The starting design was a 74-residue minibinder modelled against a DUF2087 domain-containing protein from Actinomycetota. The structures and binding outcomes described here all came from computation, and none was measured.

Target sequence: MSGTEPLEWRAVIALLANARTRTAFAEVVGGAVPSGPEGERALARLTAAGLVEEDAQGRLVVAEDRLRATLKAAAPEPTSGAERFLTRDGRIADYPSRWSDRYLLLHLLAGRLLEPEEDLSEEQLGERLDRVTDDGATLRRYLVDAGLLSRSPDGRSYRRESGPAGE

Starting design: SRAAERYRRTMAKLEEWARFLLTDALANGFDISSDAREKRSARVIRRVAKENGLDLTEAEARKIIREVKERYFD

Here is the predicted structure of the unmutated complex.
């Protein structure tokens, strides 16, 4: 089962540019099954491309995880890759002084070490951060300051965030 | 002029950052239409802008986010 592999984005765009497959896709989104010879052919194309799949109950669903994986693989990086600030074994070599470079490094590491919405104790977080640095306290502080990590109001847990905190 | 060209280059960079932030949010399952998400993205945009010599208000940064969202994601 490769339900999390990126899709071929050109094939997805072609399906959505075609009125017949676009209509069939909209029917699936609305909870319907495309029917008739034309609907069945369109559904077969959507399924072959991996854009539509069956859930455990045999219902037609959009392959949301694959769409997200496709976006993740295609996400533009506004500067050169953050990997240049890591050693070859993936540990922090230096923190860049330029804010945008440091943010991209911190963002990369948060994605590698933490799952979205995951809650961790301070000890669990420390174990994760130790994978990439001998100075976990500094990394934790930078992640919090960048808004990529938040501490719970009672101070007992940490959670991955996506960008700086609100007001 | 040189000032106008620098301004245009900075704005293009901010657009790239907005696309990155919005794409990343979608990839992680966040609602990019929420006010809180827009505020978070706008703060990053303001920091990048300042790093490049441009002081943006929150309203200006949010406008950039909305325009990029409308162009590429809506």
């Amino acid at each position: 089962m490769s339900g999390t592999e990126p899709l071929e984005w050109r094939a997805v765009i072609a399906l959505l540019a075609n009125a017949r497959t676009r209509t069939a896709f909209a029917e699936v989104v609305g909870g319907a099954v495309p029917s008739g010879p034309e609907g069945e052919r369109a559904l077969a194309r959507l399924t072959a491309a991996g854009l539509v799949e069956e859930d455990a109950q045999g219902r037609l669903v959009v392959a949301e995880d694959r769409l997200r994986a496709t976006l993740k693989a295609a996400a533009p990086e506004p500067t050169s890759g953050a990997e240049r600030f890591l050693t070859r074994d993936g540990r922090i070599a230096d923190y860049p002084s330029r804010w945008s470079d440091r943010y991209l490094l911190l963002h990369l590491l948060a994605g590698r070490l933490l799952e979205p919405e995951e809650d961790l104790s301070e000890e669990q977080l420390g174990e994760r951060l130790d994978r990439v640095t001998d100075d976990g306290a500094t990394l934790r502080r930078y992640l919090v300051d960048a808004g990529l990590l938040s501490r719970s109001p009672d101070g007992r847990s940490y959670r991955r965030e996506s960008g700086p905190a609100g007001e | 002029s040189r000032a106008a060209e620098r301004y245009r280059r900075t704005m293009a960079k901010l657009e790239e950052w907005a696309r990155f932030l919005l794409t990343d949010a979608l990839a992680n399952g966040f609602d990019i239409s929420s006010d809180a998400r827009e505020k978070r993205s706008a703060r990053v945009i303001r920091r990048v802008a300042k790093e490049n010599g441009l002081d943006l208000t929150e309203a200006e940064a949010r406008k950039i986010i909305r325009e990029v969202k409308e162009r590429y994601f809506d």

Two binder helices formed most of the interface. On the first, Trp17 and Phe20 lay against a surface made by the target's Pro78, Tyr103, Leu104 and His107, while Thr23, Leu26 and Ala27 covered the target helix bearing Leu71 and Lys72. On the second, Arg40 and Arg43 met the target's C-terminal tail, Val44 and Arg47 rested on its Trp99, and Glu51 paired with its Arg98. Each round made replacements in the incumbent, the best design up to that point.

## Round 1

W17F/N28D left predicted affinity about the same. The smaller Phe17 kept the target's Ser100, Tyr103 and Leu104 but no longer reached Pro78, while Asp28 formed salt bridges with the target's Lys72 and Arg160. A loss and a gain may have cancelled, and the starting design remained the incumbent.

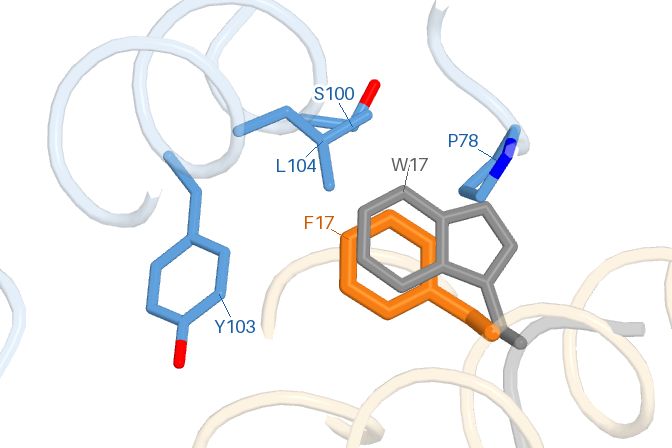
W17F beside target Pro78, Ser100, Tyr103 and Leu104, with the old side chain in gray, the new in orange and target residues in blue. Each close-up shows one of several predicted models, with close polar atoms joined by dashes; a bond that most other predictions lack is treated as absent in the text.

## Round 2

E16I/F20Y/R40K was predicted to weaken binding and was set aside. Ile16 settled against the target's Pro78, and Tyr20 added a hydrogen bond to His107. Lys40, however, lost arginine's salt bridge to the target's Glu161 and its hydrogen bond to the Gly163 backbone, which was the likeliest cost.

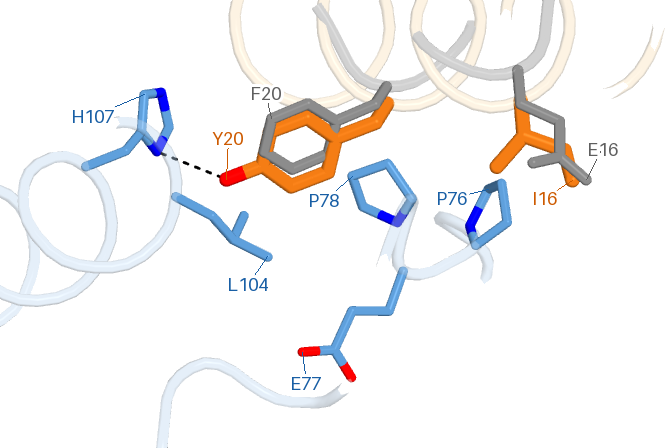
F20Y and E16I near target Pro78, Leu104 and His107.

## Round 3

A27R/F30L/R47K made no appreciable difference to predicted affinity. The new side chains kept the target partners Lys72, Ser162 and Trp99, respectively, although the binder's Thr23 and Leu26 slipped off Leu71. The incumbent stood.

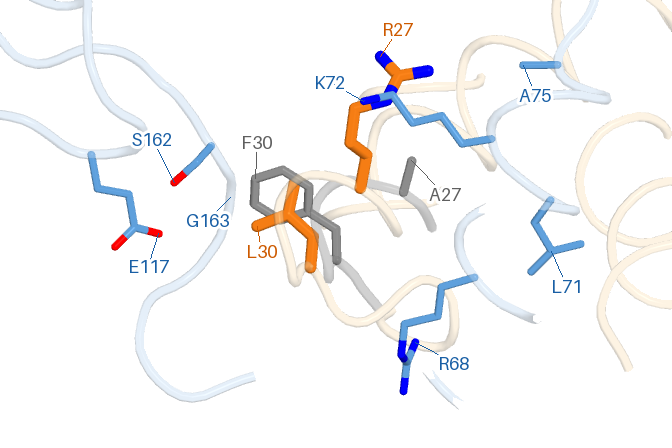
A27R and F30L near target Leu71, Lys72, Glu117 and Ser162.

## Round 4

With K13I/F20Y/N28D/F30Y, predicted affinity was higher, and this variant became the incumbent. Ile13 removed a positive charge from beside the target's Arg98. Tyr20 hydrogen-bonded to the target's His107, Asp28 bridged its Lys72 and Arg160, and Tyr30 extended onto its Pro116 and Glu117. Better charge matching and broader ring contact plausibly both contributed, but no replacement could be credited alone.

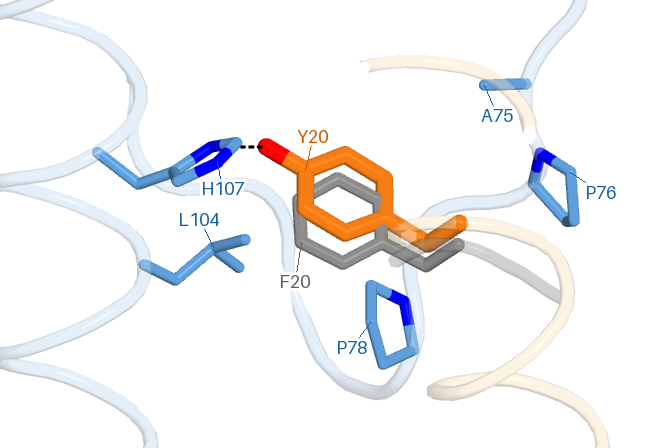
F20Y among target Pro78, Leu104 and His107.

## Round 5

A27S/E51K was far less likely to bind, by the model, which found no reliable placement for it. In the incumbent, Glu51 paired with the target's Arg98 and accepted hydrogen bonds from the backbone of Trp99 and Ser100. Lysine could not accept these bonds and would face a like charge, a probable reason for the result. The pair was discarded.

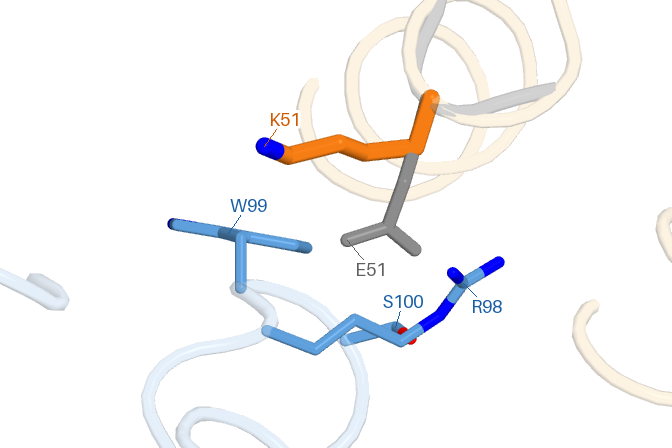
E51K laid onto the incumbent's pose, by target Arg98, Trp99 and Ser100.

## Round 6

Y20N/T23Q/R43N/V48I was computed to be strongly unfavorable and was dropped. The binder shifted: Asn20 gave up the ring's contacts with target Pro78, Leu104 and His107, Gln23 only grazed Leu71, and Asn43 left the tail. Ile48 gained contact with the target's Trp99 and Ser100, apparently too little to compensate.

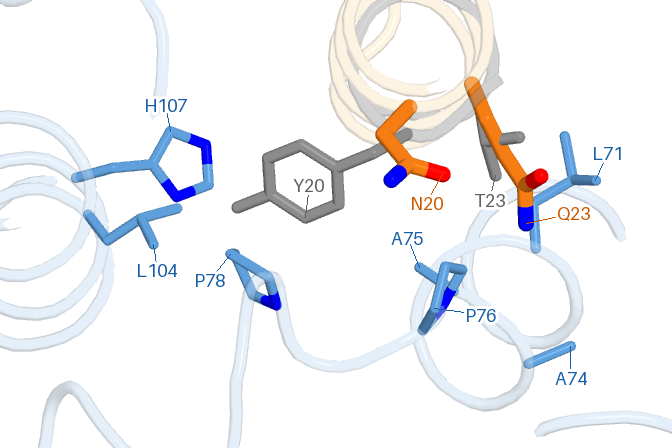
Y20N and T23Q near target Leu71, Ala75, Pro78 and His107.

## Round 7

Predicted affinity was much lower for Y20V/A36Y/V44I/E51G, so the incumbent stayed. No dependable complex emerged. Valine lacked the reach of Tyr20 and glycine lacked the carboxylate of Glu51, so the design may have lost its hold on both helices at once.

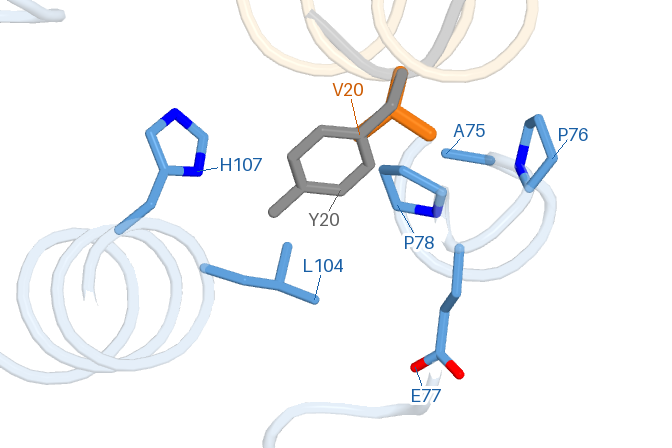
Y20V laid onto the incumbent's pose, near target Pro78, Leu104 and His107.

## Round 8

R47F/V48F was expected to hurt binding severely and was not kept. Arg47 had lain on the target's Trp99, with Val48 at its edge. Two bulky rings might have crowded that site, but without a trustworthy model of the complex this remained conjecture.

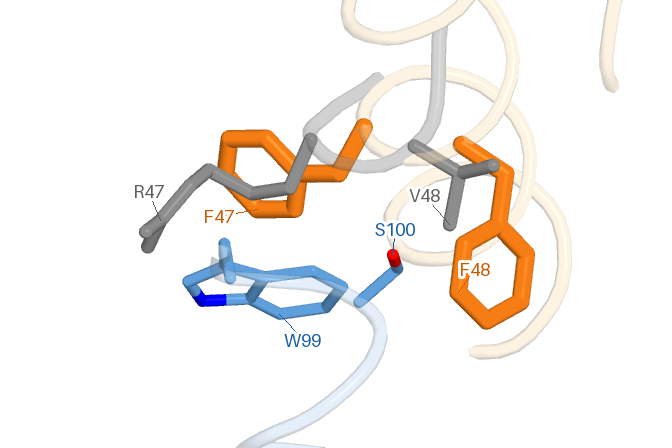
V48F and R47F beside target Trp99 and Ser100.

## Round 9

E16D/Y20K was predicted to weaken binding greatly, leaving the incumbent in place. Lys20 found a salt bridge with the target's Glu77 but lost His107, and Asp16 made no lasting contact. A new charge pair seemed a poor substitute for a ring on this largely nonpolar patch.

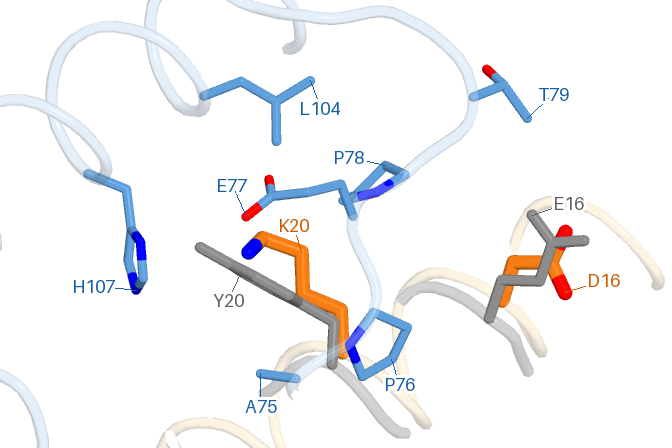
Y20K and E16D near target Glu77, Pro78, Leu104 and His107.

## Round 10

The model rated A27L/R40L/V48M/E51K far less likely to bind, and it was discarded. It had no convincing bound position. The binder's salt bridges to target Glu161 and Arg98 could no longer form, which may have outweighed any added hydrophobic surface.

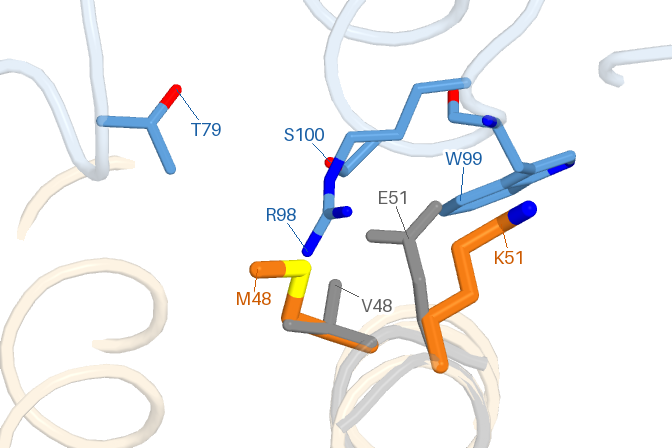
E51K and V48M laid onto the incumbent's pose, near target Arg98, Trp99 and Ser100.

## Round 11

R37I/K39R/S41H was computed to be favorable and gave a new incumbent. Ile37 gave up a hydrogen bond to the target's Ser162, against which the binder's Arg40 now rested. Neither Arg39 nor His41 held a steady target contact, so the contacts did not readily explain the gain.

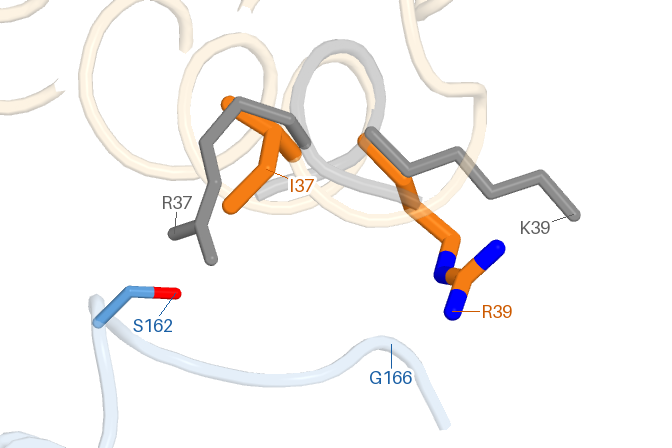
R37I and K39R near target Ser162 and Gly166.

## Round 12

E16K/D28Y/R43Y/R47K lowered predicted affinity and was not retained. Tyr28 lay on the target's Pro116 and Arg160 but could not reproduce aspartate's salt bridges. Lys16 and Tyr43 also lost hydrogen bonds to the target backbone at Thr79 and Ala165. Together, these polar losses offered a plausible explanation.

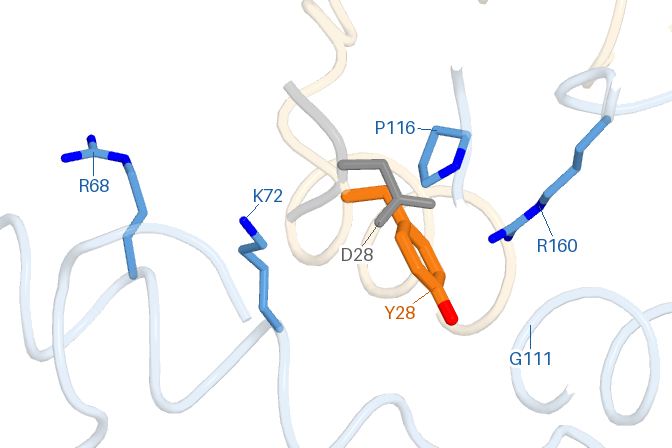
D28Y among target Lys72, Pro116 and Arg160.

## Round 13

For W17G/T23D/D28V, binding was predicted to be much weaker, and the incumbent was unchanged. The model could not settle on a complex. Gly17 removed the large ring that covered target Tyr103 and Leu104 and probably loosened the helix. Asp23 would have put a charge by the target's Leu71, and Val28 could form no salt bridges.

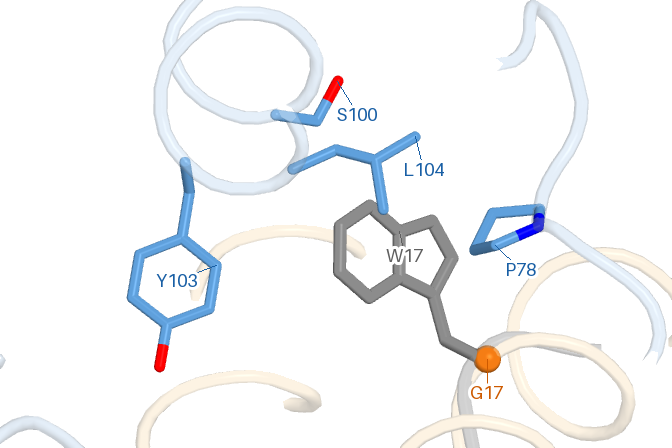
W17G laid onto the incumbent's pose, by target Pro78, Ser100, Tyr103 and Leu104.

## Round 14

E16Q/T23Y/R47E/E51S was expected to hurt binding badly and was dropped. Glu47 still touched the target's Trp99, but Ser51 lost the salt bridge to Arg98 and the neighboring hydrogen bonds. Tyr23 left the target's Leu71, and Gln16 only brushed Pro78. The loss at position 51 was the leading suspect.

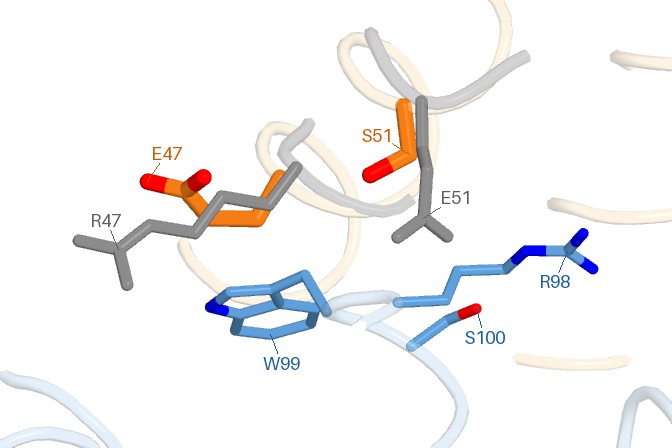
E51S and R47E near target Arg98, Trp99 and Ser100.

## Round 15

Predicted affinity was lower with A27W/D28N/Y30F/R39I, which was set aside. Trp27 touched the target's Arg68 but abandoned alanine's contacts with Leu71 and Lys72. Asn28 offered the target's Arg160 only a hydrogen bond, and Phe30 moved off Glu117. The looser hold around Lys72 may have been responsible.

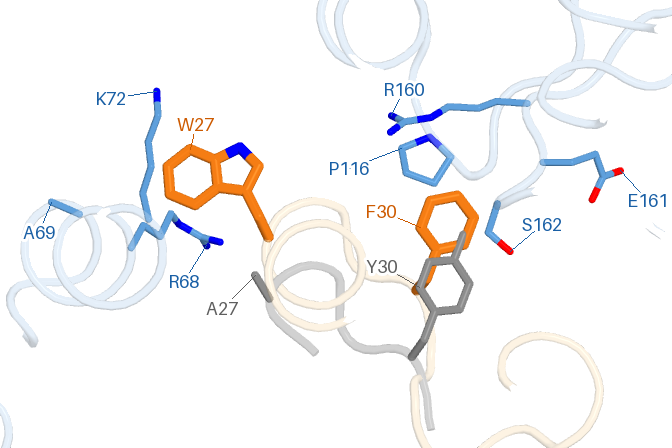
Y30F and A27W near target Arg68, Lys72, Pro116 and Arg160.

## Round 16

D24S/R47L was predicted to strengthen binding and became the incumbent. Ser24 gave up a salt bridge to the target's Lys72 and scarcely reached His107, while the binder's Tyr20 gained contact with Pro76. Leu47 took over arginine's place on the target's Trp99. A nonpolar partner may have suited that ring, close to the positive Arg98, although the two replacements were not tested separately.

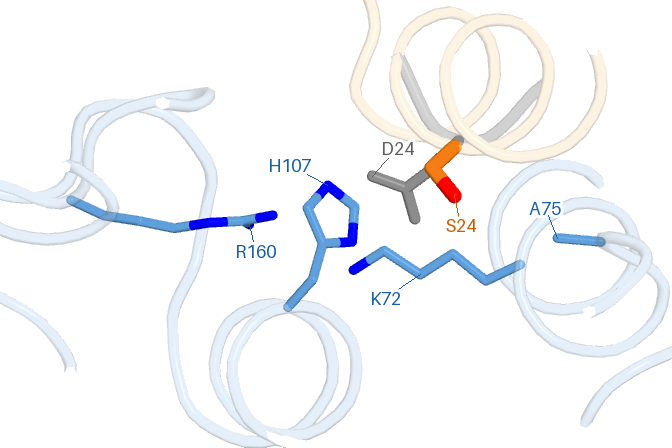
D24S near target Lys72, Ala75 and His107.

## Round 17

R40N/L47I/E51D/N52H was computed to be highly unfavorable and was not adopted. Ile47 stayed on the target's Trp99, and His52 made no stable contact. Asn40 and Asp51 still formed hydrogen bonds, but lost the salt bridges to target Glu161 and Arg98. Even with its charge preserved, position 51 appeared to need glutamate's length.

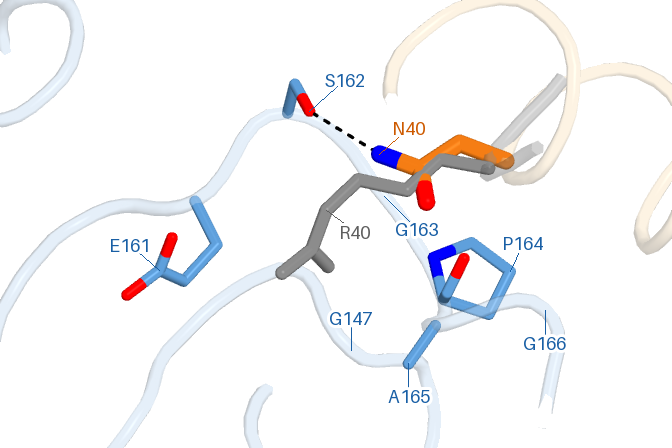
R40N beside target Glu161, Ser162 and Gly163.

## Round 18

E16L/S24A/D28I/V44A gave a much lower predicted affinity and was discarded. Ile28 lost the salt bridges to target Lys72 and Arg160, and the smaller Ala44 no longer reached Tyr103. The binder shifted, with its Ala27 leaving Leu71 and its Tyr30 leaving Pro116, which suggested that the lost contacts had helped to seat it.

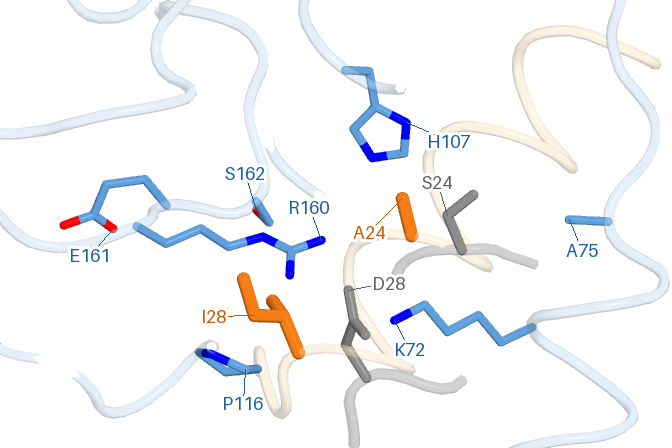
D28I and S24A near target Lys72, His107, Pro116 and Arg160.

## The final design and the target's preferences

The best design was that of round 16, carrying K13I/F20Y/D24S/N28D/F30Y/R37I/K39R/S41H/R47L. Its interface was modelled with confidence, and its predicted affinity was far higher than at the start.

Final design: SRAAERYRRTMAILEEWARYLLTSALADGYDISSDAIERRHARVIRLVAKENGLDLTEAEARKIIREVKERYFD

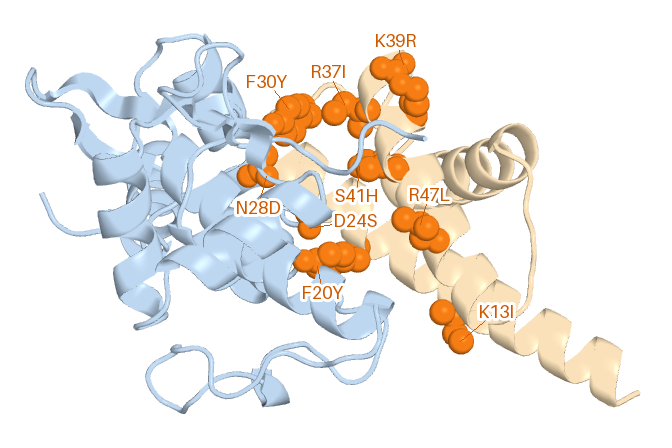
The final complex, with the target in pale blue, the binder in pale orange and side chains that differ from the start as orange spheres.

Because replacements always came in groups, the preferences of individual positions were inferred. The predictions favored aromatic rings at binder positions 17 and 20, over the target's Pro78, Tyr103, Leu104 and His107, with Tyr20 also supplying a hydrogen bond. They favored three charged anchors: Asp28 for the target's Lys72 and Arg160, Arg40 for its Glu161, and Glu51 for its Arg98 and the adjoining backbone. Around these, the best design used compact Thr23 and Ala27 against the target's Leu71, Tyr30 on Pro116, Val44 on Tyr103 and Leu47 on Trp99.

The predictions disfavored variants that removed either ring, shortened or neutralized an anchor, placed lysine opposite the target's Arg98, or put phenylalanine at both 47 and 48. Salt bridges were not all equal, since that of binder Asp24 was given up in an improved design, whereas every variant that replaced Arg40 or Glu51 was predicted to bind more weakly.